Changing a nanobody against a bacterial cold shock domain protein

The target is a bacterial cold shock domain-containing protein, or possibly one domain of it: MSAKARIRSWSNEQGFGYIEHPEHGDLLFDFEACDFNPEVGDEVVVEEIGKRYDGSLKAKRVSCPAKPRRGDKPPPPKIPF

The starting design is a 125-residue nanobody (VHH): QVQLQESGGGLVQAGGSLRLSCAASGRGFILLAMGWFRKAPGKEREFVAAIDYIGDRIYYADSVKGRFAFSRDNAKNTVYLQMNSLKPEDTAVYYCVALVISEKDLYTLKTQNYWGQGTQVTVSS

This is the structural model for those sequences.
């Protein structure tokens, strides 16, 4: 049985976190990547991988089979400063 | 640690253009965002432009939208601010800022802001 991806860290205030992925290691993700409300410990499926500024990988789209899908649009992004 | 190297400021006539650069260097950090703020005498420091490296989103203050263009060179960890149609009101010290997270802080999500020394932009009428 392959190990499953799991949310390792998440901050509601900052809107980002990391997924521990069995094949890719730690993957950065943000609230816009999720169709659910993320929480630490959620077992997730990384549906789409993207690239970051340095060529490393991020989780671009993430779902959580055990949780209801969020029916609203993601909140507008905030200025990061 | 993160070091920011700014360049490109100077004196220019109204209607002119300048290009600011800011390079981020160092080890053991991950960039989450980079941007520009400016401070004019008698005014509070104001946001100018930024990129969010998580979602690759670029933001502009309303006062510069359409005149300033933010760009990046990811291979050099460098951002640029192309400032066109400059006005005397754009006169300020422009500061580069970086939002980072240490590779050691992935689980705590502790972030830090680093600021450059500033570069003077003066727009004469």
């Amino acid at each position: 049985m392959s190990a499953k991806a799991r949310i390792r860290s998440w901050s509601n205030e900052q809107g980002f976190g990391y997924i521990e992925h069995p094949e890719h290691g730690d993957l950065l993700f943000d609230f816009e990547a999720c169709d659910f409300n993320p929480e630490v410990g959620d077992e997730v499926v990384v549906e789409e991988i993207g690239k970051r500024y340095d060529g490393s990988l991020k989780a671009k789209r993430v779902s959580c089979p055990a949780k209801p899908r969020r029916g609203d649009k993601p909140p507008p992004p905030k200025i990061p400063f | 640690q993160v070091q920011l190297q700014e360049s490109g400021g100077g004196l220019v006539q109204a209607g002119g253009s300048l290009r600011l650069s800011c390079a981020a260097s160092g080890r053991g950090f991950i960039l989450l965002a980079m941007g520009w703020f400016r401070k004019a005498p008698g005014k509070e420091r104001e946001f100018v432009a930024a990129i969010d490296y998580i979602g690759d989103r670029i933001y502009y203050a309303d006062s510069v939208k359409g005149r300033f263009a933010f760009s990046r060179d990811n291979a050099k960890n460098t951002v640029y601010l192309q400032m066109n149609s400059l006005k005397p009101e754009d006169t300020a010290v422009y500061y580069c800022v970086a939002l980072v997270i240490s590779e050691k802080d992935l689980y705590t999500l502790k972030t830090q802001n680093y600021w450059g020394q500033g570069t003077q932009v003066t727009v004469s009428s």

Residues are numbered sequentially along each chain, without an antibody numbering scheme. All structures and outcomes here are computed predictions, untested by experiment.

The binder's CDR3 lies across the target's strands, with Leu109 near target Phe16 and Tyr18. CDR1 and CDR2 meet target Phe16 and Tyr53, and binder Arg57 forms salt bridges with target Asp30 and Glu32. The target's tail, Pro77 to Phe81, rests against the framework and all three CDRs. Each change is made in the binder, and each mutant is compared with the working design, the best so far.

1. With p.Leu109Ala, predicted binding is far weaker. The leucine lies against target Ser9, Trp10, Ser11, Phe16, Gly17 and Tyr18, and makes a backbone hydrogen bond with Gln14. The mutant cannot be placed reliably, probably because a methyl group leaves this partly aromatic site unfilled.

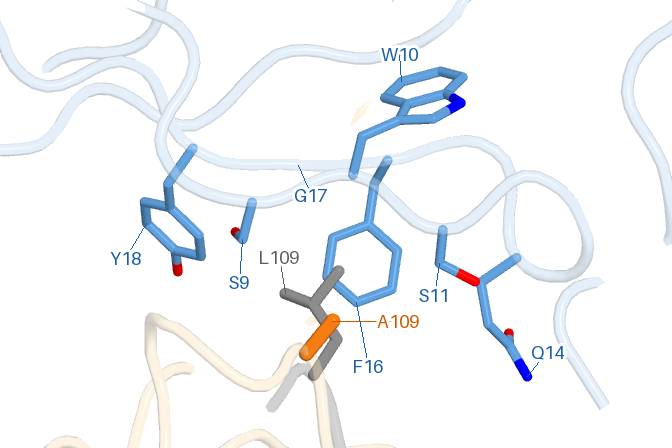
The p.Leu109Ala site with target Trp10, Phe16 and Tyr18, showing the old side chain in gray, the new in orange and target residues in blue. Each close-up shows one of several predicted models, with close polar atoms joined by dashes; the text goes by what most predictions agree on, which may be fewer bonds.

2. The combination p.Asp52Asn, p.Tyr53His and p.Ile101Leu scores far below the working design. Originally, binder Asp52 sits near the like-charged target Asp30, binder Tyr53 meets target Tyr53, and binder Ile101 touches target Phe16. Removing a repulsion sounds helpful, yet no dependable binding mode emerges, and no single change can be blamed.

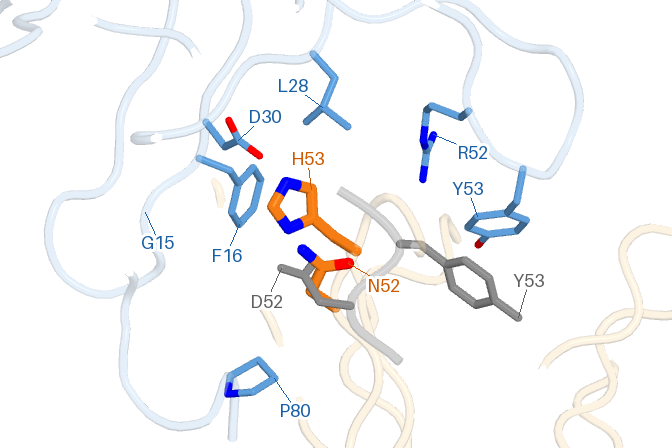
The changes p.Tyr53His and p.Asp52Asn with target Asp30, Arg52 and Tyr53.

3. The p.Ala98Ile mutant is expected to be a much weaker binder. The alanine only grazes target Phe81, and the mutant's placement is uncertain. A branched side chain may crowd the base of CDR3.

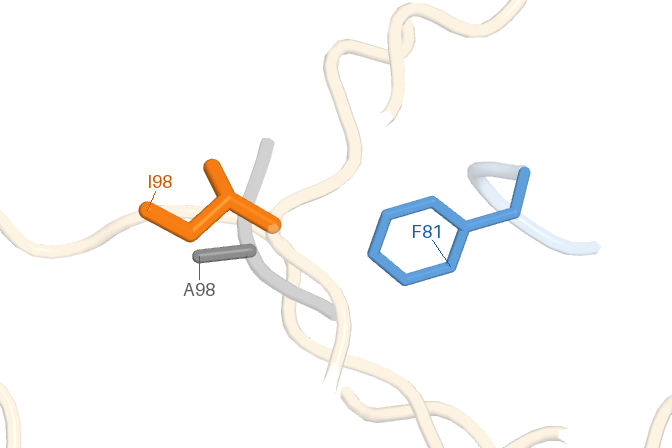
The change p.Ala98Ile, laid onto the earlier design's pose, with target Phe81.

4. On its own, p.Tyr53His scores above the working design and is carried forward. The smaller, more polar ring rests on target Tyr53 as the old one did, so the contacts do not explain the gain. This change alone evidently does not account for mutant 2.

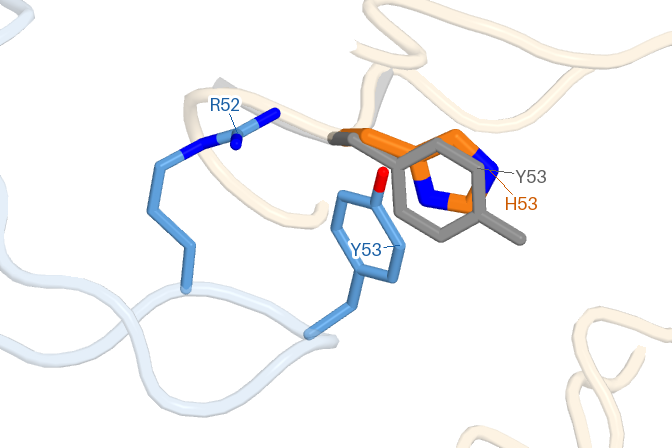
The change p.Tyr53His with target Arg52 and Tyr53.

5. Predicted affinity is far lower with p.Ile101Glu. The isoleucine touches target Phe16, whereas the mutant finds no convincing fit. Placing a carboxylate against an aromatic surface probably costs hydration with nothing in return.

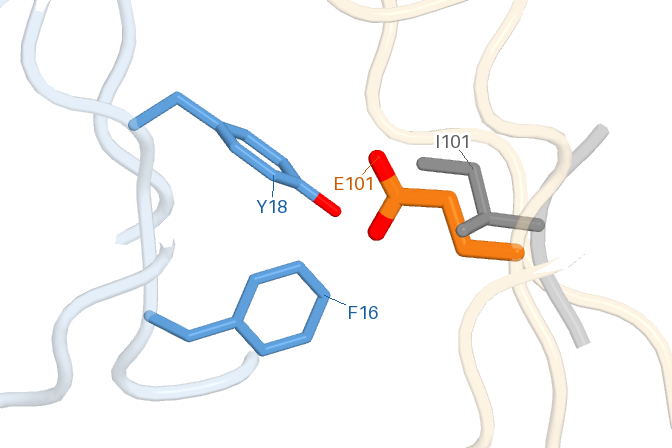
The change p.Ile101Glu with target Phe16 and Tyr18.

6. The change p.Leu109Phe is predicted to destabilize the complex. The ring keeps most of leucine's partners and touches target Gln14, but loses Tyr18. Binder Ile101 also leaves target Phe16, and binder Leu106 loses its backbone hydrogen bond to target Ser9. Together with mutant 1, this suggests a site sized for leucine.

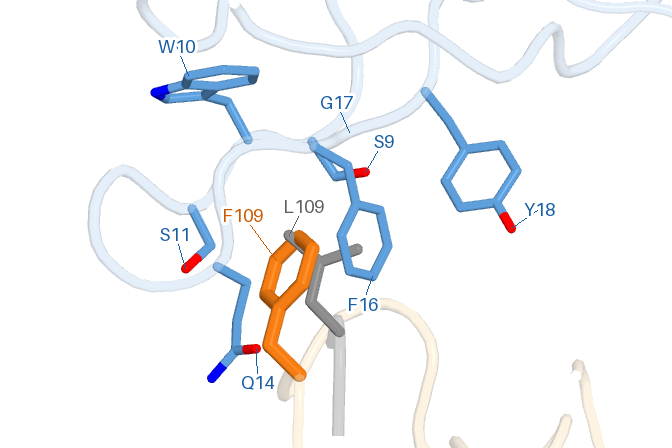
The change p.Leu109Phe with target Ser9, Gln14, Phe16 and Tyr18.

7. With p.Tyr107Trp, predicted binding is about the same, and the working design stays. Tryptophan keeps tyrosine's contact with target Arg8 and reaches Tyr18 and Asp26, while binder Ile101 loses target Phe16. The broader contact brings no net benefit.

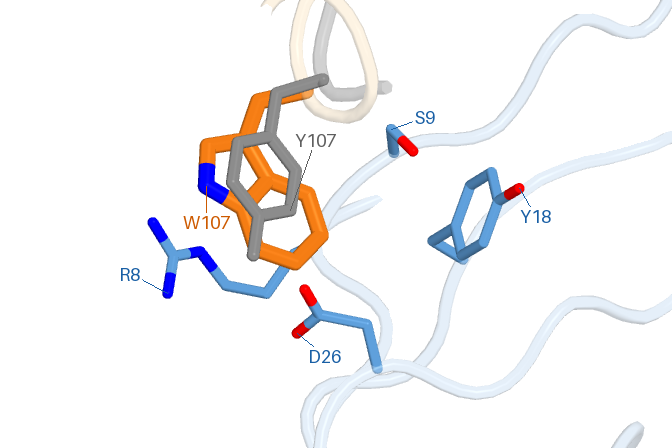
The change p.Tyr107Trp with target Arg8, Tyr18 and Asp26.

8. The p.Tyr107Gly mutant is expected to be a stronger binder and becomes the working design. Glycine only brushes target Arg8 and Ser9. Binder Leu31 and Asn74 lose their packing on target Tyr53, and binder Ile101 loses target Phe16. These losses cannot explain a gain; perhaps glycine lets CDR3 turn more easily.

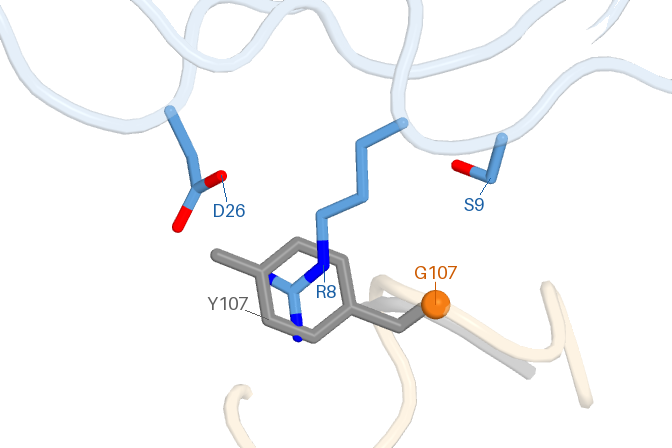
The change p.Tyr107Gly with target Arg8, Ser9 and Asp26.

9. Predicted binding is much weaker with p.Leu32Asn. Leucine touches target Phe16 and Leu28. Asparagine keeps Phe16 and gains backbone hydrogen bonds with target Arg52 and Tyr53, but loses Leu28, while binder Asn77 loses its hydrogen bond to target Tyr53. An amide seems a poor match for this nonpolar patch.

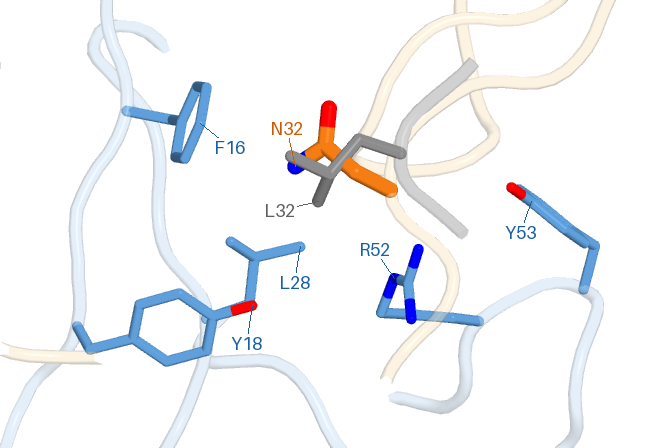
The change p.Leu32Asn with target Phe16, Leu28, Arg52 and Tyr53.

10. The p.Thr111Ile mutant scores below the working design. Isoleucine touches both of threonine's partners, target Gln14 and Phe16, but has no hydroxyl to hydrogen-bond with Gln14. That may explain the drop, although binder Ala50, Tyr59 and Asn113 also lose contacts with the target's tail.

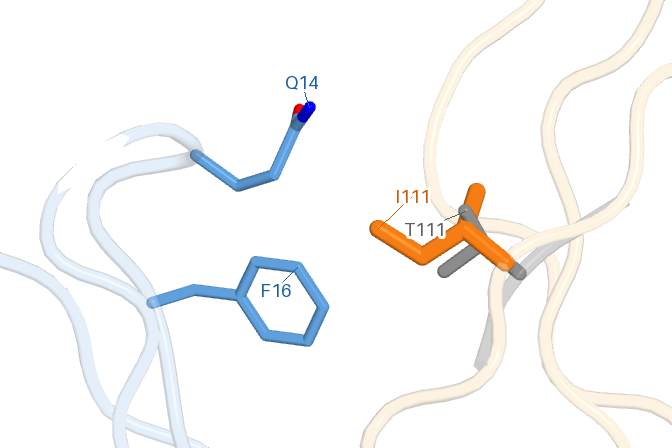
The change p.Thr111Ile with target Gln14 and Phe16.

11. Together, p.Leu31Val, p.Arg57Met and p.Ile101Tyr give far lower predicted affinity. In the working design, Leu31 makes a backbone hydrogen bond with target Arg52, Arg57 pairs with target Glu32 and touches Pro77, and Ile101 grazes target Tyr18. The mutant has no reliable placement, and altered shape, lost charge and added bulk cannot be separated as causes.

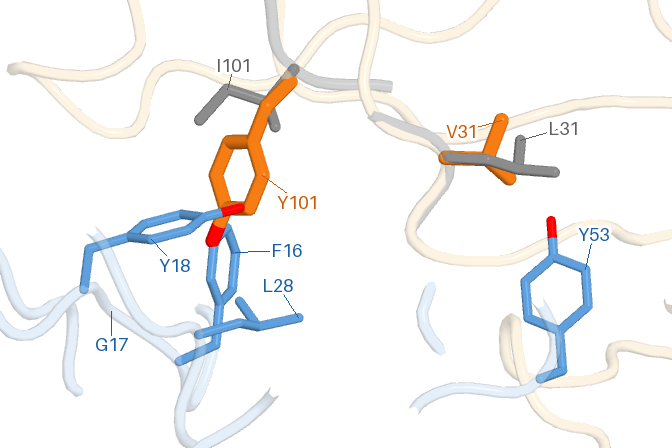
The changes p.Leu31Val and p.Ile101Tyr, laid onto the earlier design's pose, with target Phe16, Tyr18 and Tyr53.

12. The set p.Ile51Phe, p.Ile54Tyr and p.Gly55Arg is predicted to destabilize the complex greatly. Position 51 loses its faint contact with target Pro80. Tyr54 keeps target Phe16, Leu28 and the backbone bond to Lys58, but loses Asp30. Unlike the lightly engaged glycine, Arg55 hydrogen-bonds to the backbone of target Gly15 and lies against Asp30 and Pro77. The combined bulk may distort CDR2.

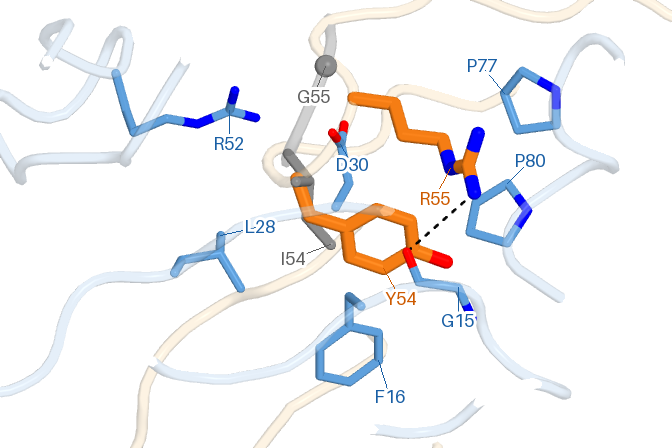
The changes p.Ile54Tyr and p.Gly55Arg with target Gly15, Phe16, Leu28 and Asp30.

13. A mutant carrying p.Leu31Glu, p.Tyr59Trp and p.Leu106Gln scores far below the working design. Glu31 keeps the backbone bond to target Arg52. Trp59 covers more of the target's tail but loses tyrosine's hydrogen bond to the Lys78 backbone. Gln106 gives up leucine's contacts with target Ser9, Tyr18 and Asp26, merely brushing Arg8. That loss is a plausible cause, though it is not isolated.

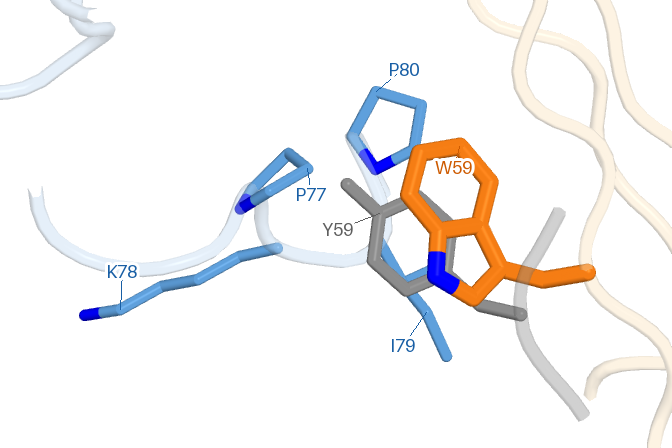
The change p.Tyr59Trp with target Pro77, Lys78, Ile79 and Pro80.

14. With p.His53Tyr, p.Leu99Ala and p.Leu109Gly, predicted binding is far weaker. Positions 53 and 99 still meet target Tyr53 and Phe81, respectively, but Gly109 makes no lasting contact. Given mutant 1, the emptied leucine site is the likeliest cause, and undoing the histidine may add to it.

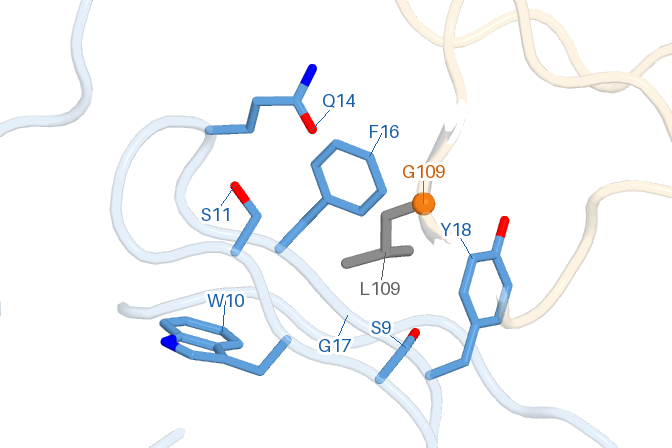
The change p.Leu109Gly with target Trp10, Phe16 and Tyr18.

15. The change p.Ala98Leu gives much lower predicted affinity. Alanine's slight contact with target Phe81 disappears and the binder shifts. Its His53 moves from target Tyr53 to Phe16, and its Asp56 pairs with target Lys58. As with isoleucine, the inference is that the base of CDR3 has little spare room.

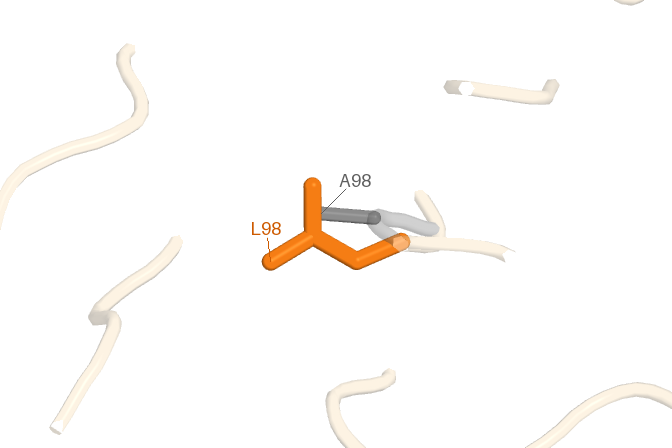
The change p.Ala98Leu, with the old binder laid onto the new pose and no target residue close enough to draw.

16. The p.Arg57Ser mutant scores level with the working design and is not kept. Serine loses the salt bridge to target Glu32 and hardly reaches Pro77, while binder Asn74 regains target Tyr53. The charge pair seems to add little, as is common when water competes for both partners.

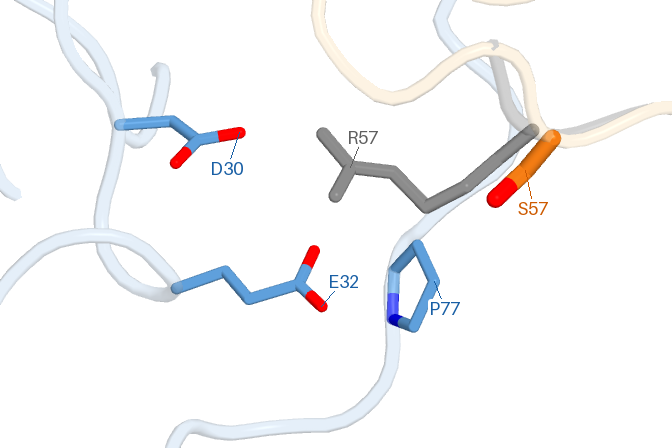
The change p.Arg57Ser with target Asp30, Glu32 and Pro77.

17. Predicted affinity is essentially unchanged by p.Gly55Lys, so glycine stays. Glycine skims target Asp30 and Lys58, and lysine skims Gly15 and Asp30. No salt bridge forms, suggesting that the new charge stays in solvent.

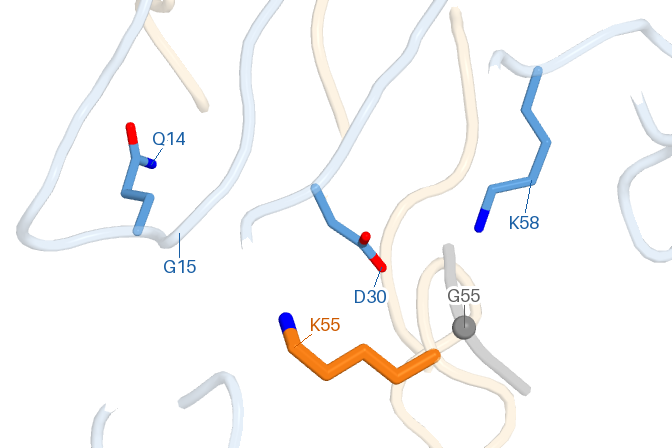
The change p.Gly55Lys with target Gly15, Asp30 and Lys58.

18. Combining p.Gly55Asn, p.Leu99Lys and p.Ile101Leu makes predicted binding stronger, and all three are carried forward. Asn55 lightly touches target Asp30, Glu32 and Pro77, and Lys99 keeps leucine's contact with Phe81. Leu101 settles on target Phe16 and Tyr18, where isoleucine only grazed Tyr18. Binder Leu109 regains its backbone bond to target Gln14, while binder Tyr59 loses its bond to target Lys78. Better aromatic packing is a plausible reason, but no change is isolated.

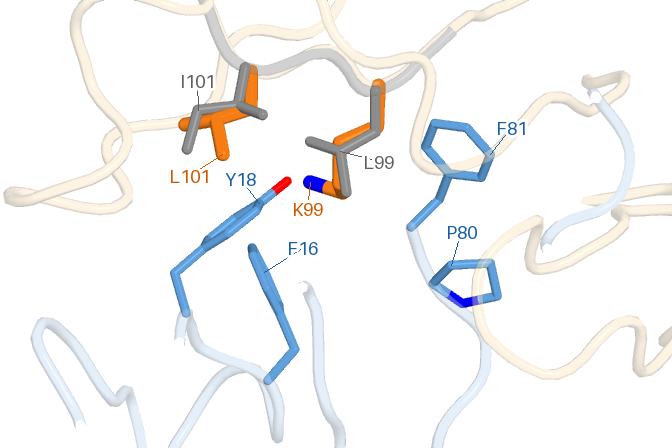
The changes p.Leu99Lys and p.Ile101Leu with target Phe16, Tyr18 and Phe81.

19. The reversion p.Lys99Leu scores about the same as the working design, which is retained. Either side chain offers a hydrocarbon surface to target Phe81, though binder Leu109 loses its backbone bond to target Gln14. The previous gain therefore probably comes from Asn55, Leu101 or both.

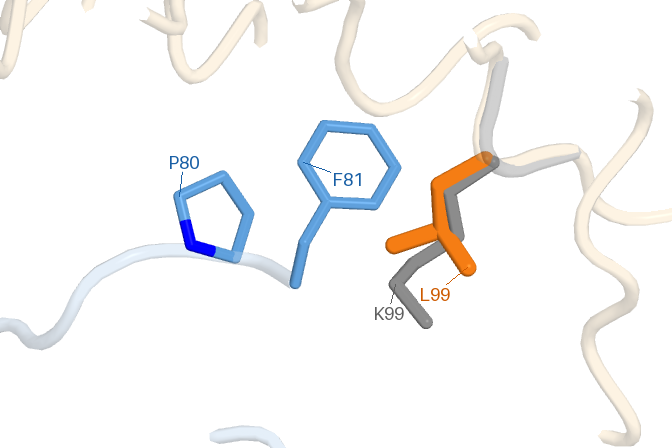
The change p.Lys99Leu with target Pro80 and Phe81.

The best design overall is mutant 18, which carries p.Tyr53His, p.Gly55Asn, p.Leu99Lys, p.Ile101Leu and p.Tyr107Gly. It scores far above the starting design, and its interface is predicted with confidence. Its sequence is: QVQLQESGGGLVQAGGSLRLSCAASGRGFILLAMGWFRKAPGKEREFVAAIDHINDRIYYADSVKGRFAFSRDNAKNTVYLQMNSLKPEDTAVYYCVAKVLSEKDLGTLKTQNYWGQGTQVTVSS

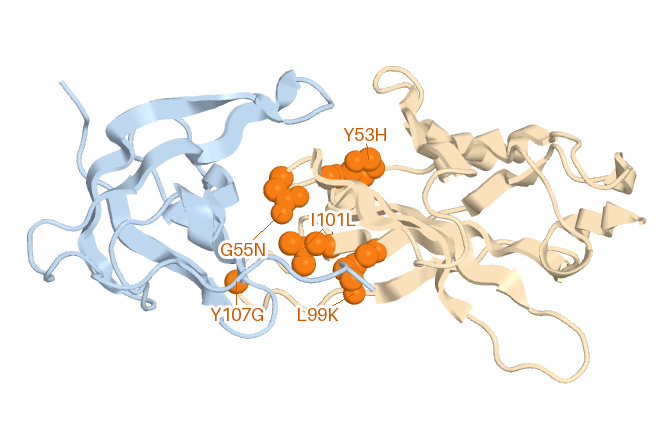
The whole final complex, with the target in pale blue, the binder in pale orange and side chains that differ from the start as orange spheres.

Against this target, the predictions favor well-fitted aliphatic side chains around its Phe16, Tyr18 and Leu28. Binder Leu109 and Leu32 have the most direct support, with Leu101, Ile54 and Leu106 completing that surface. Among polar residues, they favor binder Thr111 beside target Gln14 and binder His53 against target Tyr53. The target's tail rests on binder Ala33, Phe37, Phe47, Ala50, Tyr59 and Val97, a largely nonpolar bed whose members are not changed individually here.

The predictions also favor alanine at binder position 98 and glycine at 107. Position 99 accepts leucine or lysine, and positive charge at 55 or 57 makes little difference. They argue against shrinking or enlarging Leu109, adding bulk at 98, making 32 polar, putting an acid at 101 or removing the hydroxyl at 111. Binder Asp52 is best left alone for now, since its replacement is the one change in mutant 2 that never appears in an improved design.